The target, a bacterial DUF4160 domain-containing protein: MAFNLKLPSLLAKMRWKVKIRDKERVEDPHFTIIRGTTTWRVGLRDGRFLDSGSWKDMPEDLRTVVQANLGRLRAAWDRMYPHNPVSGGEAGQDD

The starting binder, a nanobody numbered sequentially along its chain: QVQLQESGGGLVQAGGSLRLSCAASGNIIKGFMNGWYRQAPGKEREFVAAIDIEDVTFYADSVKGRFTISRDNAKNTVYLQMNSLKPEDTAVYYCASAFQRYWGQGTQVTVSS

Modelled complex:
């Protein structure tokens, strides 16, 4: 049930992907940028790389597509992880 | 509480320049990704420019080479320098902070031919 953001055809041909993985997790809201076997996790609240990586290393048109689609990425996270939403705590459900 | 306020919009002739400012009332500039977006009548809002926590800048293809995003952390302000303006740049320009979590109310930019 992973969410995959649709990318322009050039990026897809170059094996770039942007997705929200469907694993059970207790992590901060994030999405994953993929190129081949390399992955980068990026926080949905602040755009920071959770591990290694920098926006400088991403293709400029990938950066643009992410910026244009943050709403879709956040909505997908909130659907997949409703108890840990991007916009803040659930209505008093979790700690 | 936390607010963003755009200024610097207006009417300008094609080929001209404008500088937009976005002042924040809270600590949402330094250490955050900040950006500019625009919406023309009848169109979806589109990405214009962003600057991340490491000062890496991003630009839409349509403005690359003409617009420059910057920020002054001491003044808690983000700027968009717009040069070589075209009629197609006419839109309401919005600033956003914290990876598009906070938005300003917008400032009109009109480029006449």
């Amino acid at each position: 049930m992973a969410f995959n953001l649709k990318l322009p055809s050039l990026l897809a041909k170059m094996r770039w992907k942007v997705k929200i993985r469907d694993k059970e997790r207790v992590e901060d809201p994030h999405f994953t940028i993929i190129r081949g076997t390399t992955t980068w996790r990026v926080g949905l609240r602040d755009g920071r790389f959770l591990d290694s990586g920098s926006w400088k290393d991403m293709p400029e048109d990938l950066r643009t597509v992410v910026q244009a689609n943050l709403g879709r990425l956040r909505a997908a996270w909130d659907r997949m992880y409703p108890h840990n939403p991007v916009s803040g705590g659930e209505a008093g459900q979790d700690d | 509480q936390v607010q963003l306020q755009e200024s610097g919009g207006g009417l300008v002739q094609a080929g001209g320049s404008l500088r937009l400012s976005c002042a924040a009332s809270g600590n949402i500039i330094k250490g955050f990704m900040n950006g500019w977006y625009r919406q023309a009548p009848g169109k979806e809002r589109e990405f214009v420019a962003a600057i991340d926590i490491e000062d890496v800048t991003f630009y839409a293809d349509s403005v690359k080479g003409r617009f420059t995003i910057s920020r002054d952390n001491a003044k808690n302000t983000v700027y968009l320098q717009m040069n070589s303006l075209k009629p197609e740049d006419t839109a309401v320009y919005y600033c956003a902070s914290a990876f598009q979590r906070y938005w300003g109310q917008g400032t009109q930019v009109t480029v006449s031919s």

The site combined a target loop (L44 to F49), strand residue F31, and helical residues including W55, E60, R63, T64, Q67, L70 and R74. The binder met it with all three CDR loops and some framework residues. Every structure and outcome here came from computer modelling, and none was measured.

## Step 1: D52->N and F99->H

Binder D52, in CDR2, rested against target W55, while F99, in CDR3, nestled among target F31, L44 to G47, W55 and L70. With D52->N and F99->H applied, predicted binding went down, and neither was kept. No reliable complex emerged. Histidine may have been too polar for that greasy niche, but the swaps could not be judged separately.

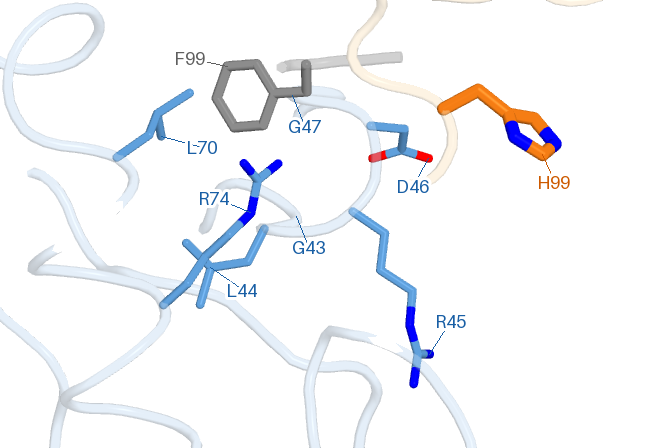
F99->H overlaid on the earlier pose near target L44, L70 and R74, with the old side chain gray, the new one orange and target residues blue. Throughout, dashed lines are the polar contacts of just the one model drawn; the text counts only contacts that most of the models share.

## Step 2: Y59->W

Binder Y59, in CDR2, hydrogen-bonded through its backbone to target T64. The predicted affinity with Y59->W roughly equalled the working design's, so tyrosine stayed. Tryptophan made the same bond, as suits a contact that needs no particular side chain.

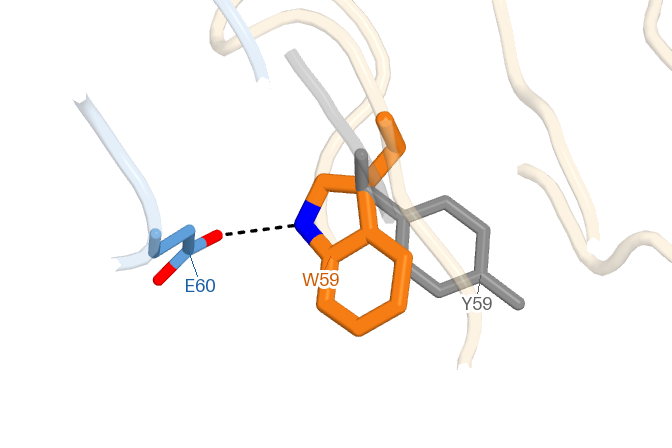
Y59->W beside target E60.

## Step 3: I53->Y

Binder I53, in CDR2, leaned on target R48. With I53->Y, modelled binding improved, and the swap joined the working design. Tyrosine still touched R48, reached target W55 and hydrogen-bonded to the backbone of target F49. A flat ring with a polar tip probably suited this spot by packing and bonding at once.

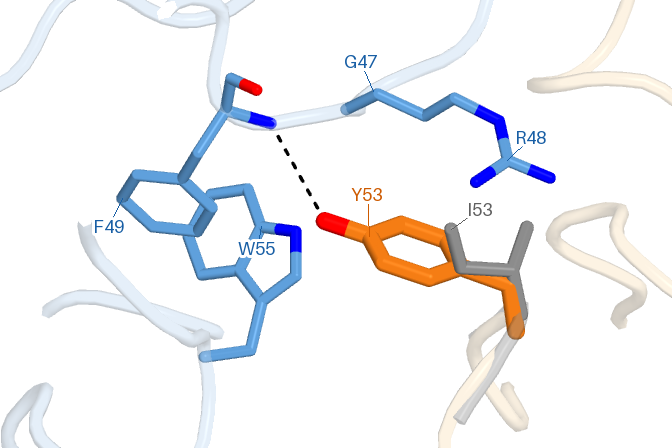
I53->Y with target R48, F49 and W55.

## Step 4: G31->R and F58->T

Binder G31, in CDR1, made a backbone hydrogen bond to target R48, and F58, in CDR2, lay against target W55, R63 and Q67. When G31->R and F58->T were applied, predicted binding went up, and both were carried forward.

R31 kept the backbone bond. T58 gave up W55 and Q67 but touched target E60 and hydrogen-bonded to R63, while binder F32 gained contact with target D46. A small hydroxyl side chain may have suited this charged helix face, though neither swap was tested alone.

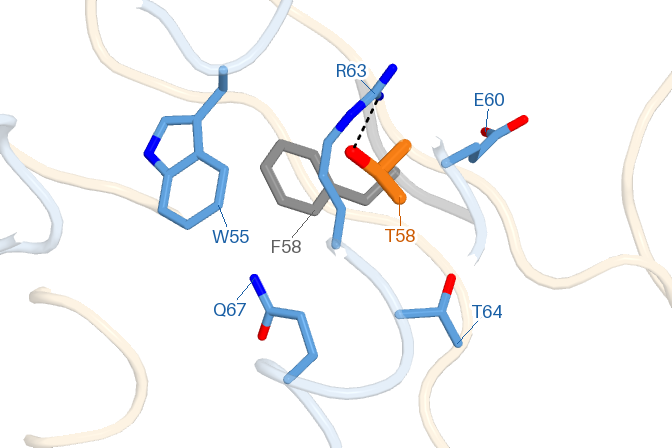
F58->T with target W55, E60, R63 and Q67.

## Step 5: F99->N and R101->G

Binder F99 filled its niche, while R101, also in CDR3, lay along target R45 and hydrogen-bonded to its backbone. The predicted affinity with F99->N and R101->G trailed the working design's by far, and both were dropped. The model found no convincing pose. Losing the ring, the long arginine or both could have been responsible.

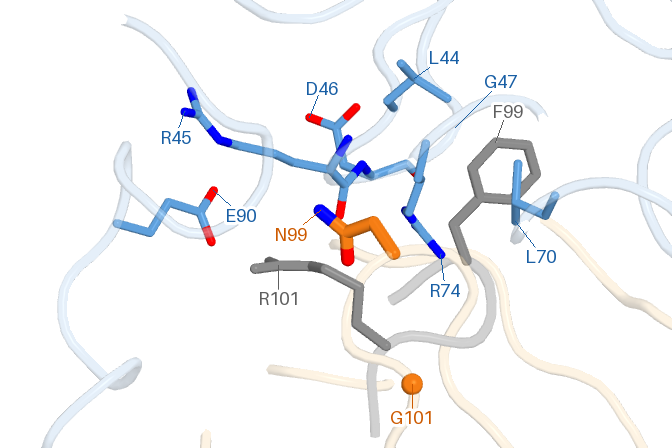
F99->N and R101->G overlaid on the earlier pose near target L44, R45 and L70.

## Step 6: F99->R

Here binder F99, packed against target F31, L44 and L70, changed alone. With F99->R, computed binding deteriorated sharply, so phenylalanine stayed. Again no dependable pose appeared. The niche likely needed a nonpolar ring, and a positive charge near target R74 may have added repulsion. That reading also fitted the variants carrying histidine and asparagine.

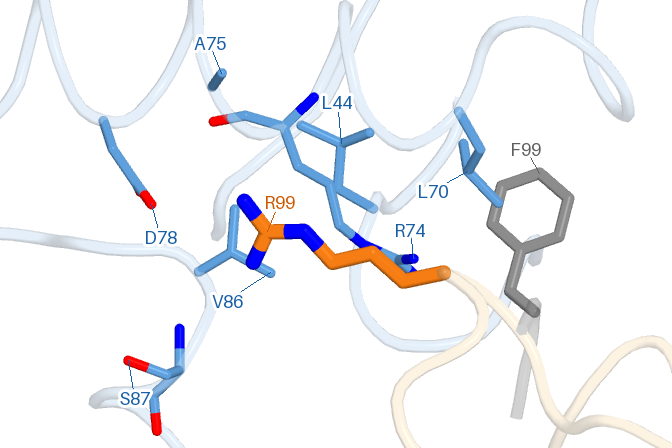
F99->R overlaid on the earlier pose near target L44, L70 and R74.

## Step 7: A98->G

Binder A98, in CDR3, only grazed target R45 and R74. Once A98->G was applied, predicted binding went up, and glycine entered the working design. It merely brushed target L44 to D46, but binder M33 gained a backbone-to-backbone hydrogen bond with D46. Removing the methyl group perhaps let the target loop settle closer.

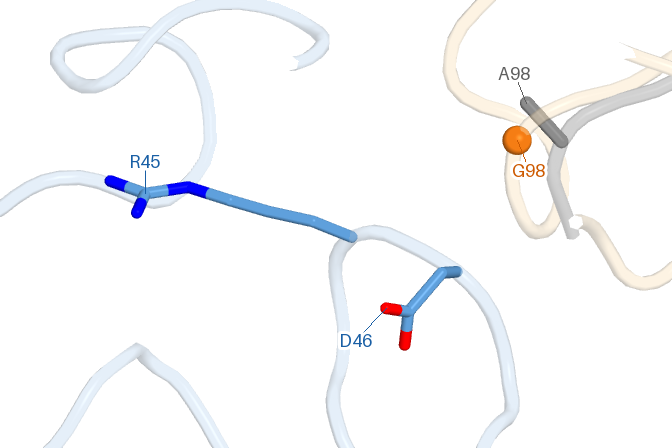
A98->G beside target R45 and D46.

## Step 8: T58->S and R101->Y

Binder T58 packed against and hydrogen-bonded to target R63, and R101 held target R45. The modelled affinity with T58->S and R101->Y fell far short of the working design's, and neither was retained.

Serine scarcely reached R63, and binder Y59 and Q100 lost hydrogen bonds to target E60 and Q67. Y101 touched target R45, V86 and E90 and made new hydrogen bonds. These gains apparently failed to offset the looser hold on the helix, though the blame could not be divided.

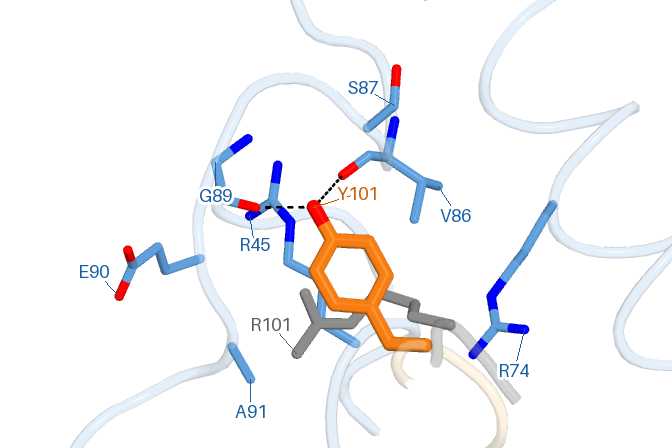
R101->Y with target R45, V86, G89 and E90.

## Step 9: F32->M

Binder F32, in CDR1, sat against target D46. With F32->M, predicted binding held about steady, and phenylalanine remained. Methionine covered the same residue, suggesting that this contact did not require a ring.

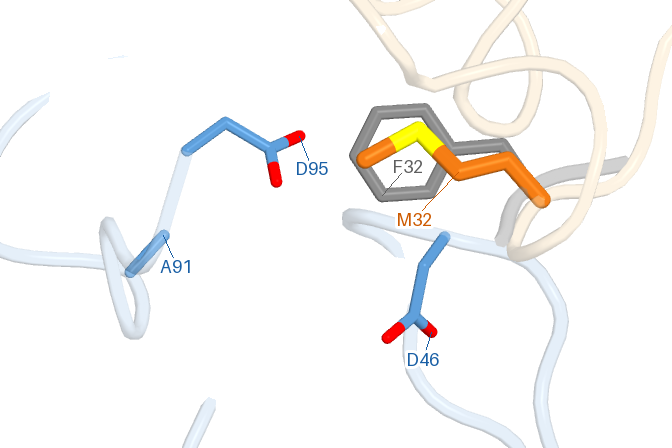
F32->M near target D46, A91 and D95.

## Step 10: D52->Y and Y53->W

Binder D52 touched target W55, and Y53 lay on target R48 while bonding to the F49 backbone. Applying D52->Y and Y53->W sent predicted binding down, so both were discarded.

Y52 reached target R63 and Q67, and W53 spread over target G47, R48 and W55. However, the F49 bond vanished, as did the contacts of binder F32 and M33 with target D46. The combined bulk may have nudged the binder off the loop.

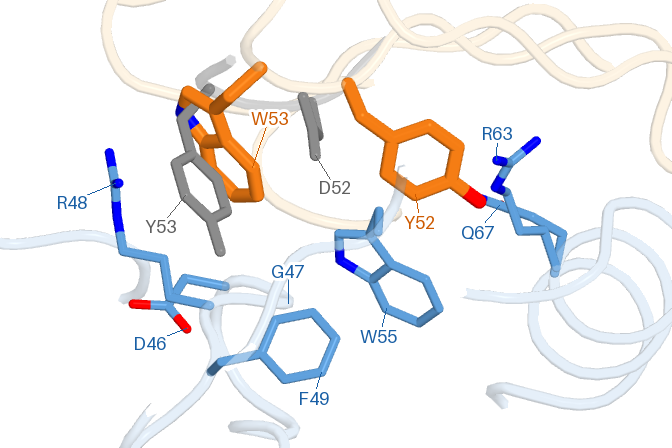
D52->Y and Y53->W with target R48, F49, W55 and Q67.

## Step 11: G26->Q

Binder G26, in CDR1, had no lasting contact with the target. The computed affinity with G26->Q about matched the working design's, and glycine stayed. Glutamine found no steady partner either, which probably explained the indifference.

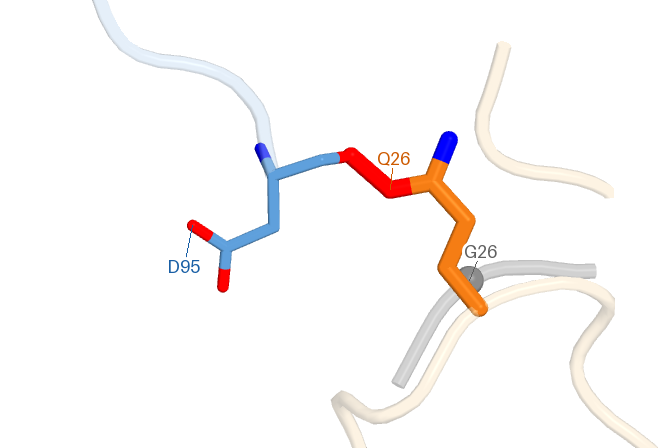
G26->Q with target D95.

## Step 12: T58->N

Binder T58, hydrogen-bonded to target R63, now changed alone. With T58->N, modelled binding deteriorated, so threonine was kept. Asparagine still touched R63 but bonded to target T64 instead. The exchange suggested that the partner mattered, with the bond to R63 worth more.

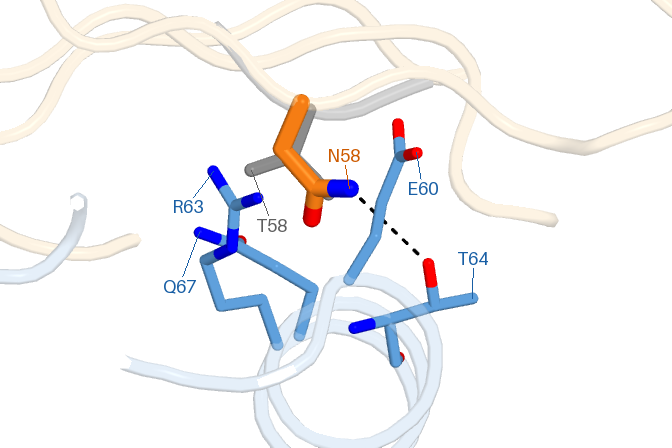
T58->N with target E60, R63 and T64.

## Step 13: F32->Y

Binder F32 still rested on target D46. When F32->Y was applied, predicted binding stayed essentially flat, and the swap was not adopted. Tyrosine kept D46 and hydrogen-bonded to target D94, which binder V2, I28 and Y102 also touched. D94 lay near the chain's end, where mobility might make contacts worth little.

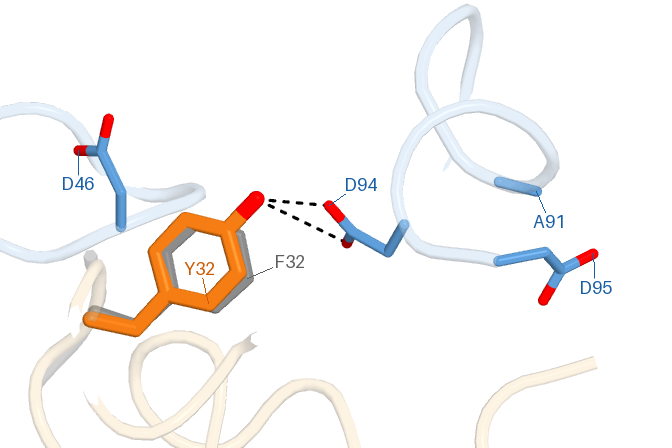
F32->Y with target D46 and D94.

## Step 14: V56->T

Binder V56, in CDR2, packed against target W55 and K56. The predicted affinity with V56->T was about level with the working design's, so valine remained. Threonine, nearly the same shape, kept both contacts, implying that shape counted for more than polarity here.

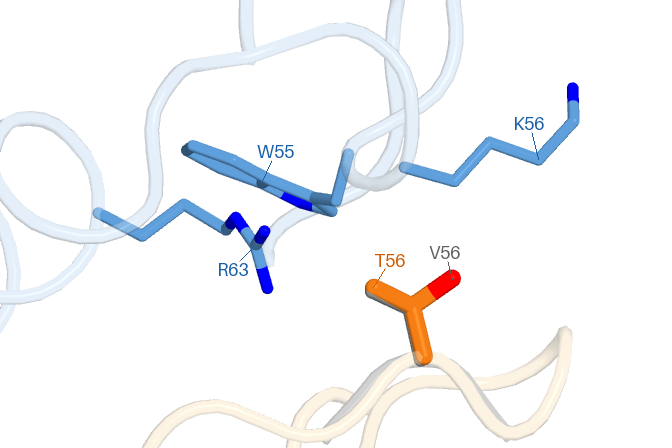
V56->T beside target W55 and K56.

## Step 15: Y53->H and T58->P

Binder Y53 hydrogen-bonded to the backbone of target F49, and T58 to target R63. With Y53->H and T58->P, computed binding deteriorated greatly, and both were rejected. No trustworthy pose was obtained. Histidine is shorter than tyrosine, while proline lacks a hydroxyl and constrains the backbone, so either could have done the damage.

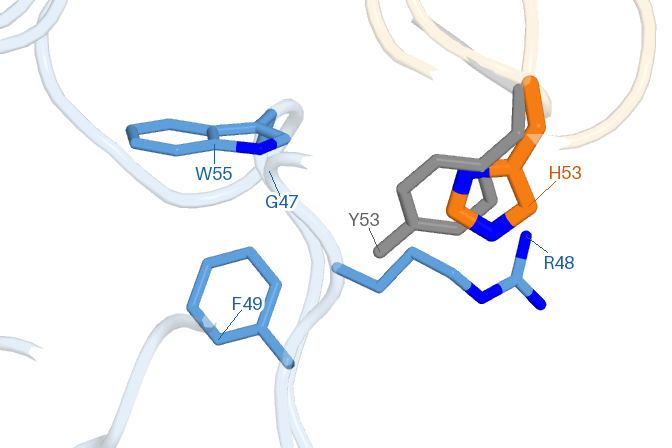
Y53->H overlaid on the earlier pose near target R48, F49 and W55.

## Step 16: Q100->Y

Binder Q100, in CDR3, touched target L70 and hydrogen-bonded to both the side chain and backbone of target Q67. With Q100->Y applied, predicted binding went down, and glutamine stayed. Tyrosine lay across target L70, G71 and R74 but made neither bond. Packing apparently could not replace an amide able to both donate and accept hydrogen bonds.

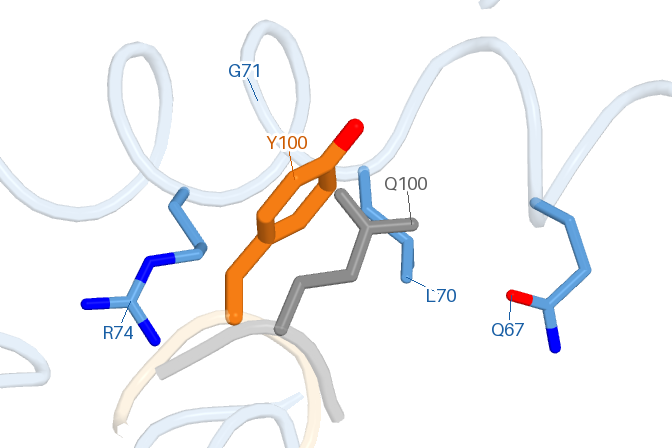
Q100->Y with target Q67, L70, G71 and R74.

## What the target wanted

The best design, reached at step 7, carried G31->R, I53->Y, F58->T and A98->G: QVQLQESGGGLVQAGGSLRLSCAASGNIIKRFMNGWYRQAPGKEREFVAAIDYEDVTTYADSVKGRFTISRDNAKNTVYLQMNSLKPEDTAVYYCASGFQRYWGQGTQVTVSS

It was predicted to bind far better than the start, with moderate confidence in the modelled interface.

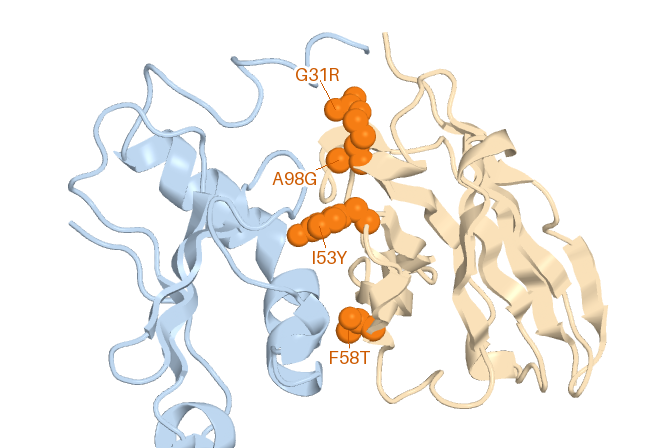
The final complex, with the target pale blue, the binder pale orange and side chains changed from the start as orange spheres.

The predictions favored phenylalanine at binder position 99, among target F31, L44 and L70, with a room-making glycine at 98. Around it they favored well-placed hydrogen bonds: binder Y53 to the target F49 backbone, T58 to target R63, and Q100 to target Q67. Binder R31 and R101 held the target loop, though neither was tested alone. Framework Y37, F47 and K64 met the target helix but were never varied.

Binder positions 26, 32, 56 and 59 tolerated the swaps tried without gaining from them. The predictions argued against polar or charged residues at 99, added bulk at 52 and 53 together, and trading the hydrogen bonds of 58 or 100 for contacts elsewhere.